Biochemist: The target is a Dabb family protein from Cytophagaceae.

Target sequence: MLSPISHTAVLKFKPAVSEQEKLEFFKALKNLESISGVQKLEISKQISTKNHFEYFFSMIFDTQEIYDAYSNHSLHNEFVQTYWIPLVEDFMEIDTIKI

Starting minibinder: QALGEPSPENLEYLRRIIQRGGTGAEFLEAFLSILLGPEEAEELGDPMAPHVYQLYRMLSRARNEEDLERALEALRRMKEAAEEAKRELRRR

The two are predicted to dock like this:
């Protein structure tokens, strides 16, 4: 029995990105929940100064196969092209399973 | 200058950036620095970003030789995209 995968990312927006553009980014990110297999999407703002990332999100996928299907889904790729690439200055992704 | 012939060695170096905990920005910078001079990197960074991000995703998830072969093909397409982007930037 395999543990579900937690897909987590932290990100920082480019300096010129407006508050309205951030709101539209997060609306589009929230819409990714419509992709089959996406569970427990959480979006949060960092309140510490331990690194330069500004926001956090996570999703859970029951299997690697489901996660791979999400990553290749047209809505995901459209989100990446339309919102992620133009607006995000830096990011880091971490995928985990429970120990 | 445009990218040289894409190679497994270039791919492995970029993969190591990810494996050492490099961020997306560090990966982009490493890619641009290896494959383009500083002037071209500034001019071509934005046009190349979609392709660099696709390669980042493929390398961070690669688990076998088939995955790496797909990443190498993506790197070859990036050479083509860099040549097209360079032509567009030089156009008046």
């Amino acid at each position: 029995m395999l543990s579900p995968i937690s897909h987590t990312a932290v990100l920082k927006f480019k300096p010129a990105v407006s508050e309205q553009e951030k709101l539209e980014f997060f609306k589009a990110l929230k819409n990714l929940e419509s992709i089959s297999g996406v569970q427990k999407l959480e979006i949060s703002k960092q309140i510490s100064t331990k690194n330069h990332f500004e926001y956090f999100f996570s999703m859970i996928f029951d299997t690697q196969e489901i996660y791979d299907a999400y990553s290749n889904h047209s809505l995901h790729n459209e989100f990446v092209q339309t919102y992620w690439i133009p607006l995000v200055e830096d990011f880091m992704e971490i995928d985990t399973i429970k120990i | 200058q445009a990218l040289g012939e894409p190679s497994p060695e270039n791919l492995e170096y970029l993969r190591r950036i990810i494996q050492r905990g490099g961020t997306g920005a560090e990966f982009l910078e490493a890619f641009l620095s290896i494959l383009l001079g500083p002037e071209e990197a500034e001019e071509l960074g934005d046009p190349m970003a979609p392709h660099v991000y696709q390669l980042y995703r493929m390398l961070s998830r690669a688990r076998n030789e088939e995955d790496l072969e797909r990443a190498l093909e993506a790197l070859r397409r990036m050479k083509e995209a860099a040549e097209e982007a360079k032509r567009e930037l030089r156009r008046r």

The structures and binding effects are computed rather than measured, so they may be mistaken.

The first variant combines T23F and Y53V. The binder's loop residue Thr23 touches target Phe53 and hydrogen-bonds to Asp90, while its Tyr53, in helix 3, rests against target Trp84, Ile85 and Phe91. Would these replacements improve the binder?

Structural biologist: Probably not; it looks far worse. No reliable complex emerges. Losing a hydrogen bond and shrinking an aromatic contact could both contribute.

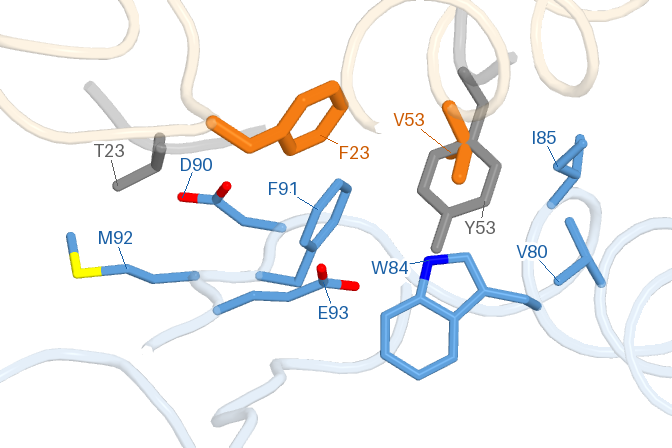
T23F and Y53V are overlaid on the earlier pose near target Trp84, Ile85, Asp90 and Phe91, with old side chains gray, new ones orange and target residues blue. Only one of the repeated predictions is pictured each time, with dashes for its possible hydrogen bonds; some don't hold up in repeat predictions, and the text doesn't count them.

Biochemist: Binder Gly24, in helix 2, makes backbone hydrogen bonds to target Asp90 and Phe91. Its loop residue Arg63 touches target Gln64 and forms a salt bridge with Asp68. Is binding preserved with G24L and R63M?

Structural biologist: No, predicted binding is greatly reduced, and the binder's placement is uncertain. Leucine may crowd the closely paired backbones, and methionine cannot form the salt bridge.

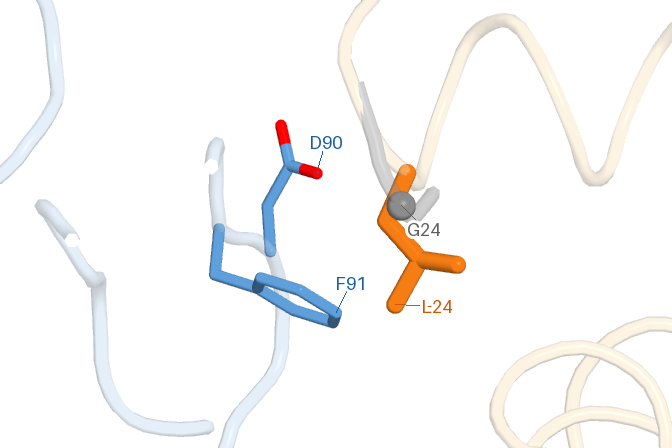
G24L is shown with target Asp90 and Phe91.

Biochemist: Binder Ala25, in helix 2, lies against target Asp90 and hydrogen-bonds to it through the backbone. Binder Gly45, in helix 3, has no consistent contact. Is the A25V, G45R variant worse than the incumbent, our best design so far?

Structural biologist: No, it's predicted to be better and becomes the incumbent. Val25 keeps alanine's contacts, Arg45 finds no stable partner, and binder Arg57 gains a hydrogen bond to target Asn72. The contacts don't reveal which replacement helps.

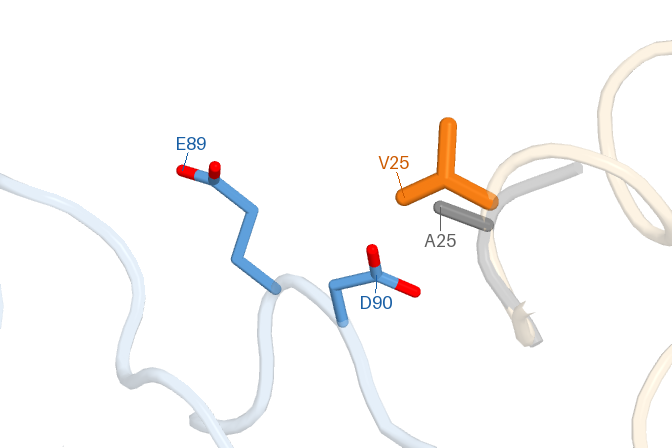
A25V is shown with target Glu89 and Asp90.

Biochemist: Binder Thr23 still meets target Phe53 and Asp90, and binder Tyr56, in helix 3, leans on target Phe91. Would T23G with Y56F be an improvement?

Structural biologist: Probably not; it looks worse. Gly23 makes a backbone hydrogen bond with target Phe91, Phe56 touches target Phe91 and Glu93, and binder Val25 reaches target Glu89. But threonine's contacts disappear and binder Arg63 leaves target Gln64, which may outweigh those gains.

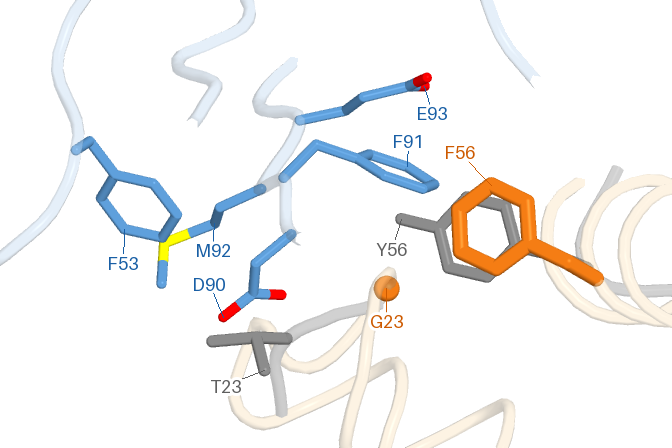
T23G and Y56F are shown with target Phe53, Asp90, Phe91 and Glu93.

Biochemist: In the incumbent's helix 3, Tyr53 sits against target Val80, Trp84 and Ile85, and Arg57 hydrogen-bonds to target Ser71 and Asn72. Does binding survive Y53W with R57L?

Structural biologist: No, it's predicted to fall sharply, with no dependable bound arrangement. Tryptophan may be too bulky for that hydrophobic patch, and leucine's side chain cannot supply arginine's hydrogen bonds.

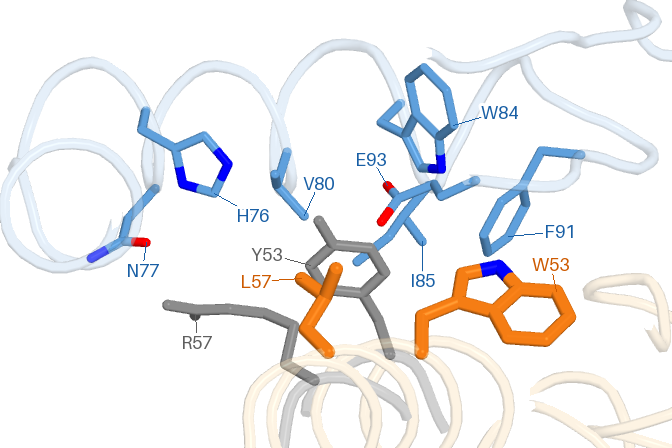
Y53W and R57L are shown with target Asn77, Val80, Trp84 and Ile85.

Biochemist: T23S and R57Q put other polar residues where the binder's threonine meets target Phe53 and Asp90 and its arginine meets target Ser71 and Asn72. Is this variant worse than the incumbent?

Structural biologist: Yes, it's predicted to be worse. Ser23 keeps the Asp90 hydrogen bond but touches target Met92 instead of Phe53. Gln57 makes no lasting contact, perhaps because it is too short. Either change could be responsible.

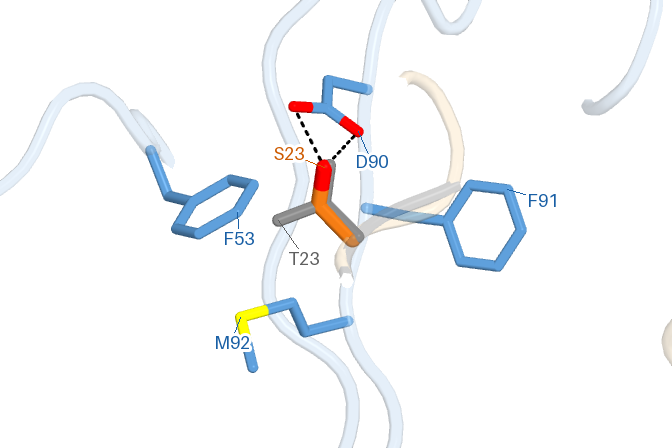
T23S is shown with target Phe53, Asp90, Phe91 and Met92.

Biochemist: Would T23E alone help, replacing that same threonine beside target Phe53 and Asp90?

Structural biologist: Probably not; it looks much worse, and the binder cannot be placed with confidence. Glutamate replaces a hydrogen-bond donor with a longer, negative side chain that Asp90 probably repels.

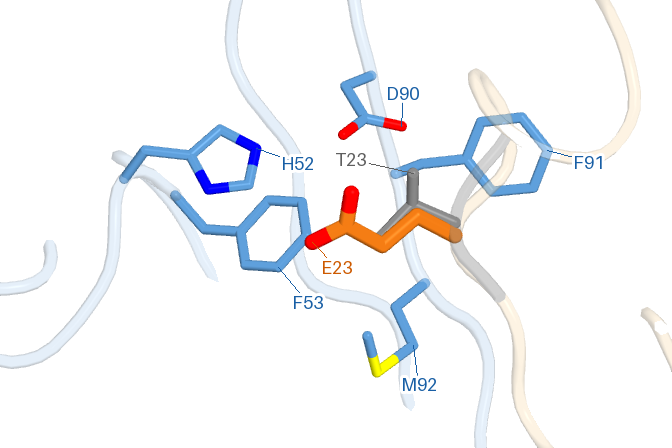
T23E is shown with target His52, Phe53, Asp90 and Met92.

Biochemist: Binder Tyr56 rests on target Phe91. Is binding preserved with Y56L alone?

Structural biologist: No, it's expected to weaken. Leucine still touches Phe91, so contact alone seems insufficient. A broad aromatic ring may fit that surface better than a branched side chain.

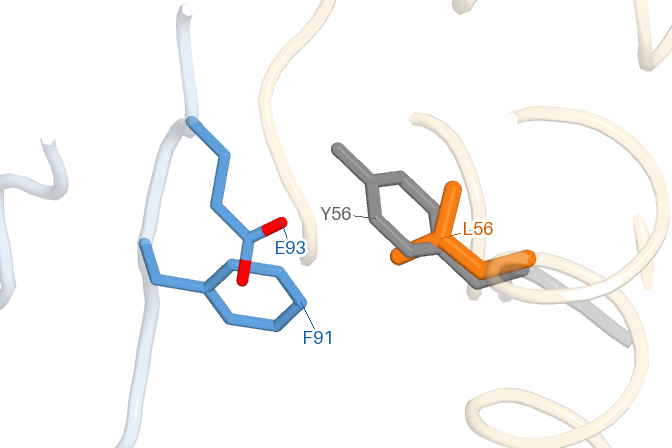
Y56L is shown with target Phe91 and Glu93.

Biochemist: Binder Leu28, in helix 2, has no regular contact with the target. Is the L28R variant worse than the incumbent?

Structural biologist: No, it's predicted to be far better and takes over as incumbent. Arg28 forms a salt bridge with target Glu89. Its length and positive charge apparently let it use an acidic neighbor that leucine cannot.

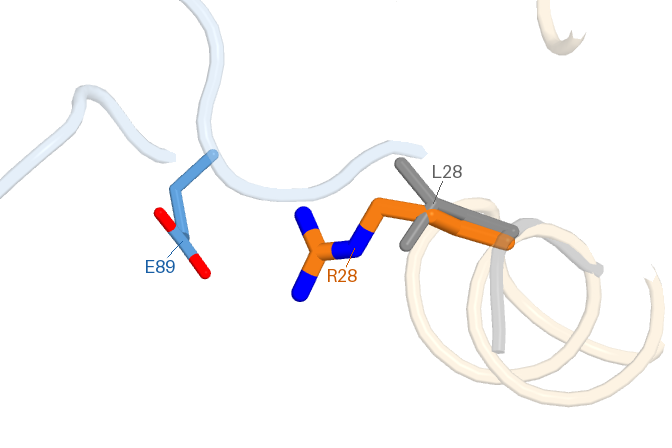
L28R is shown with target Glu89.

Biochemist: Binder Val25 contacts target Asp90, and binder Tyr56 contacts target Phe91. Would V25Y with Y56Q make the binder better?

Structural biologist: Probably not; it looks worse. Both new residues keep those contacts, so the cause isn't evident. Losing the ring at position 56 would fit the Y56L result, though Tyr25 may also contribute.

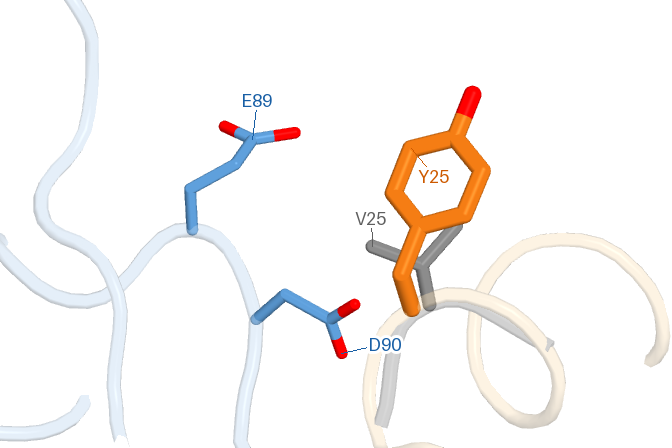
V25Y is shown with target Glu89 and Asp90.

Biochemist: Now V25Y comes with R28Y, replacing the valine against target Asp90 and the arginine paired with target Glu89. Is binding preserved?

Structural biologist: No, modelled binding drops steeply. Tyr25 retains the Asp90 contacts, but Tyr28 has no consistent partner. The lost salt bridge is a likely cause, although this pair doesn't isolate it.

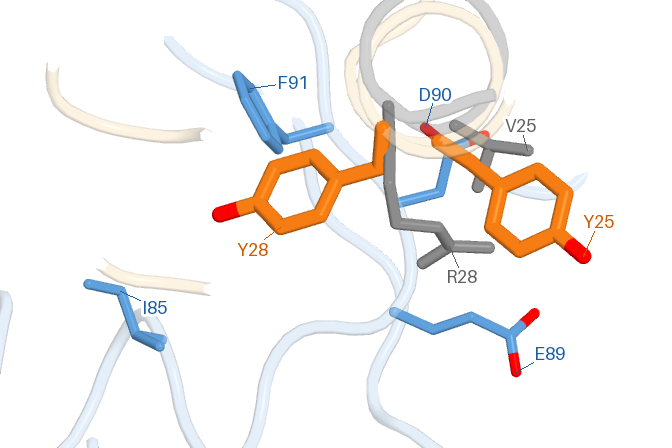
V25Y and R28Y are shown with target Ile85, Glu89, Asp90 and Phe91.

Biochemist: V25A restores alanine where valine meets target Asp90, and P50V replaces a helix 3 proline that only grazes target Gln81 and Ile85. Is this variant worse than the incumbent?

Structural biologist: No, it's predicted to be better, and both replacements carry forward. Ala25 and Val50 keep much the same contacts. Elsewhere, binder Arg28 adds a hydrogen bond to the backbone of target Glu89, and binder Arg45 forms a salt bridge with that glutamate. Removing proline might let helix 3 settle differently, but neither replacement can take sole credit.

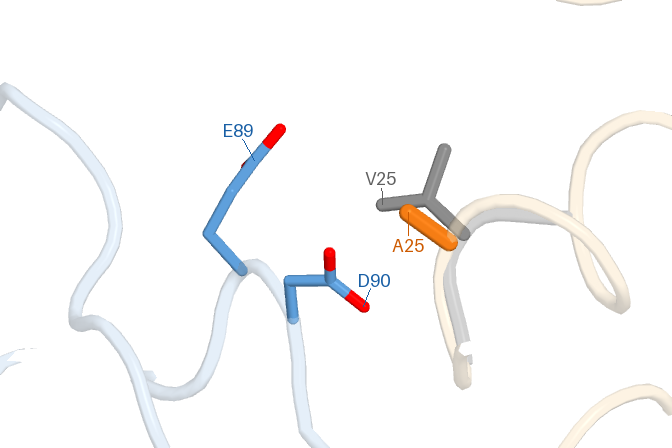
V25A is shown with target Glu89 and Asp90.

Biochemist: Neither Glu12 in the binder's helix 1 nor Ile34 in its helix 2 consistently touches the target. Would E12A with I34F help?

Structural biologist: Probably not; it looks worse. Neither new residue engages the target, and binder Tyr53 gains contact with target Trp84. That doesn't explain the decline; an effect on the binder's own fold is possible.

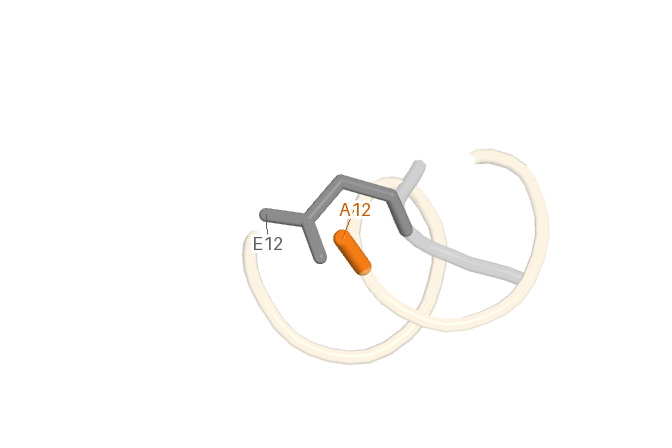
E12A is shown with no target residue close enough to draw.

Biochemist: Binder Arg57 hydrogen-bonds to target Ser71 and Asn72, while Arg61, a turn along the same helix, pairs with target Asp68. Is binding preserved with R57E and R61I?

Structural biologist: No, it's predicted to be much weaker. Glu57 lies near target Glu93, where like charges probably repel, and Ile61 has no stable partner. The salt bridges from binder Arg45 to target Glu89 and binder Arg63 to target Asp68 also vanish.

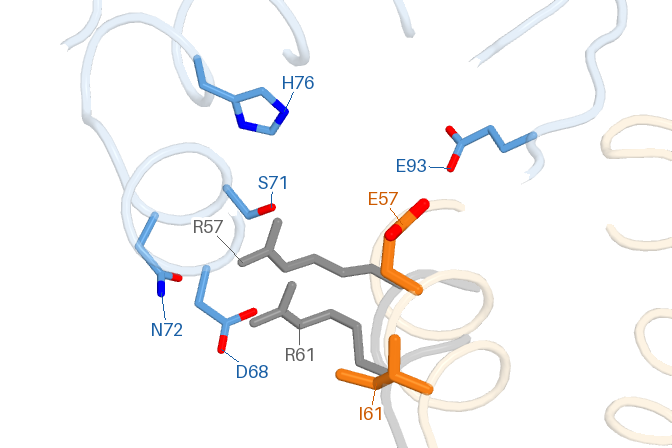
R57E and R61I are shown with target Asp68, Ser71, Asn72 and Glu93.

Biochemist: A25G removes the binder's methyl group against target Asp90, and R57M replaces the arginine bonded to target Ser71 and Asn72. Is this variant worse than the incumbent?

Structural biologist: Yes, the prediction is worse. Gly25 keeps only its backbone hydrogen bond, and Met57 just brushes target Glu93. Binder Tyr53 gains contact with target Trp84, but binder Arg45, Arg61 and Arg63 lose their salt bridges. The thinner polar network plausibly accounts for the decline.

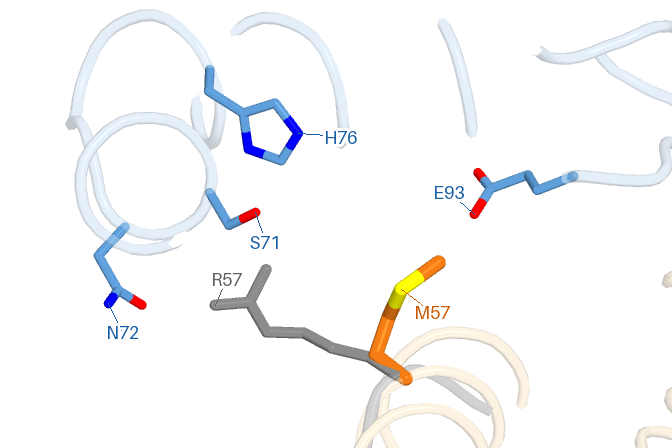
R57M is shown with target Ser71, Asn72, His76 and Glu93.

Biochemist: Binder Arg45 pairs with target Glu89 but also sits near the target's positively charged Lys14. Would R45N make the binder better?

Structural biologist: Probably not; it looks far worse. Asn45 makes no persistent contact, binder Arg28 loses its salt bridge to Glu89, and binder Arg57 loses a hydrogen bond to target Ser71. Arg45 seems to steady the wider interface, outweighing any repulsion from Lys14.

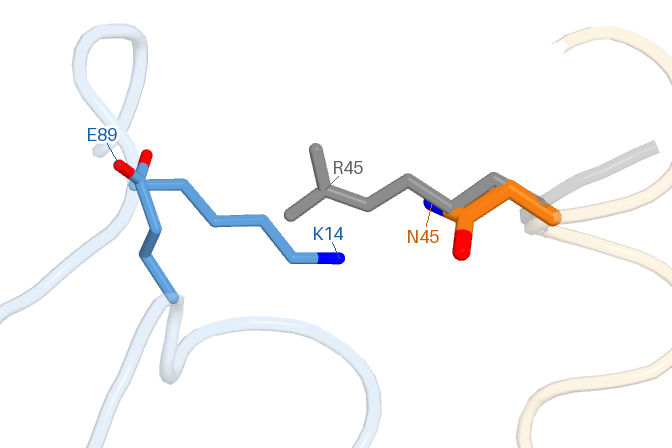
R45N is shown with target Lys14 and Glu89.

Biochemist: Which design comes out best overall?

Structural biologist: The incumbent carrying L28R, G45R and P50V, with alanine back at position 25. It is predicted to bind far better than the start, and its interface is modelled with confidence.

Final sequence: QALGEPSPENLEYLRRIIQRGGTGAEFREAFLSILLGPEEAEELRDPMAVHVYQLYRMLSRARNEEDLERALEALRRMKEAAEEAKRELRRR

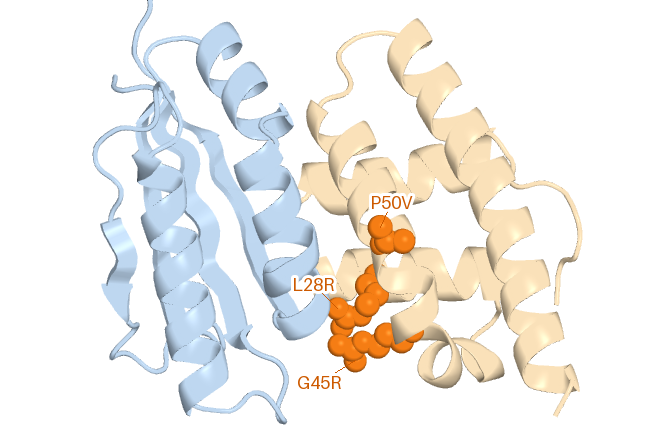
The whole final complex is shown with the target pale blue, the binder pale orange and side chains that differ from the start as orange spheres.

Biochemist: What does this target want from a binder?

Structural biologist: The predictions favor a close fit against the target strand bearing Asp90 and Phe91. On the binder, that means threonine at 23 for hydrogen bonding and packing, glycine at 24 for backbone pairing, and alanine or valine at 25. They also favor tyrosine at 53 against target Val80 and Ile85, and tyrosine at 56 against target Phe91.

Around those contacts, they favor binder arginines: 28 and 45 for target Glu89, 57 for target Ser71 and Asn72, and 61 and 63 for target Asp68. Valine at 50 belongs to the best design, though its own contribution is unresolved.

The clearest things to avoid, judging from predictions for single replacements, are glutamate at 23, leucine at 56, and giving up arginine at 28 or 45. Paired replacements also argue, less directly, against bulk at 23 to 25, changing Tyr53, and removing the positive charges at 57, 61 and 63.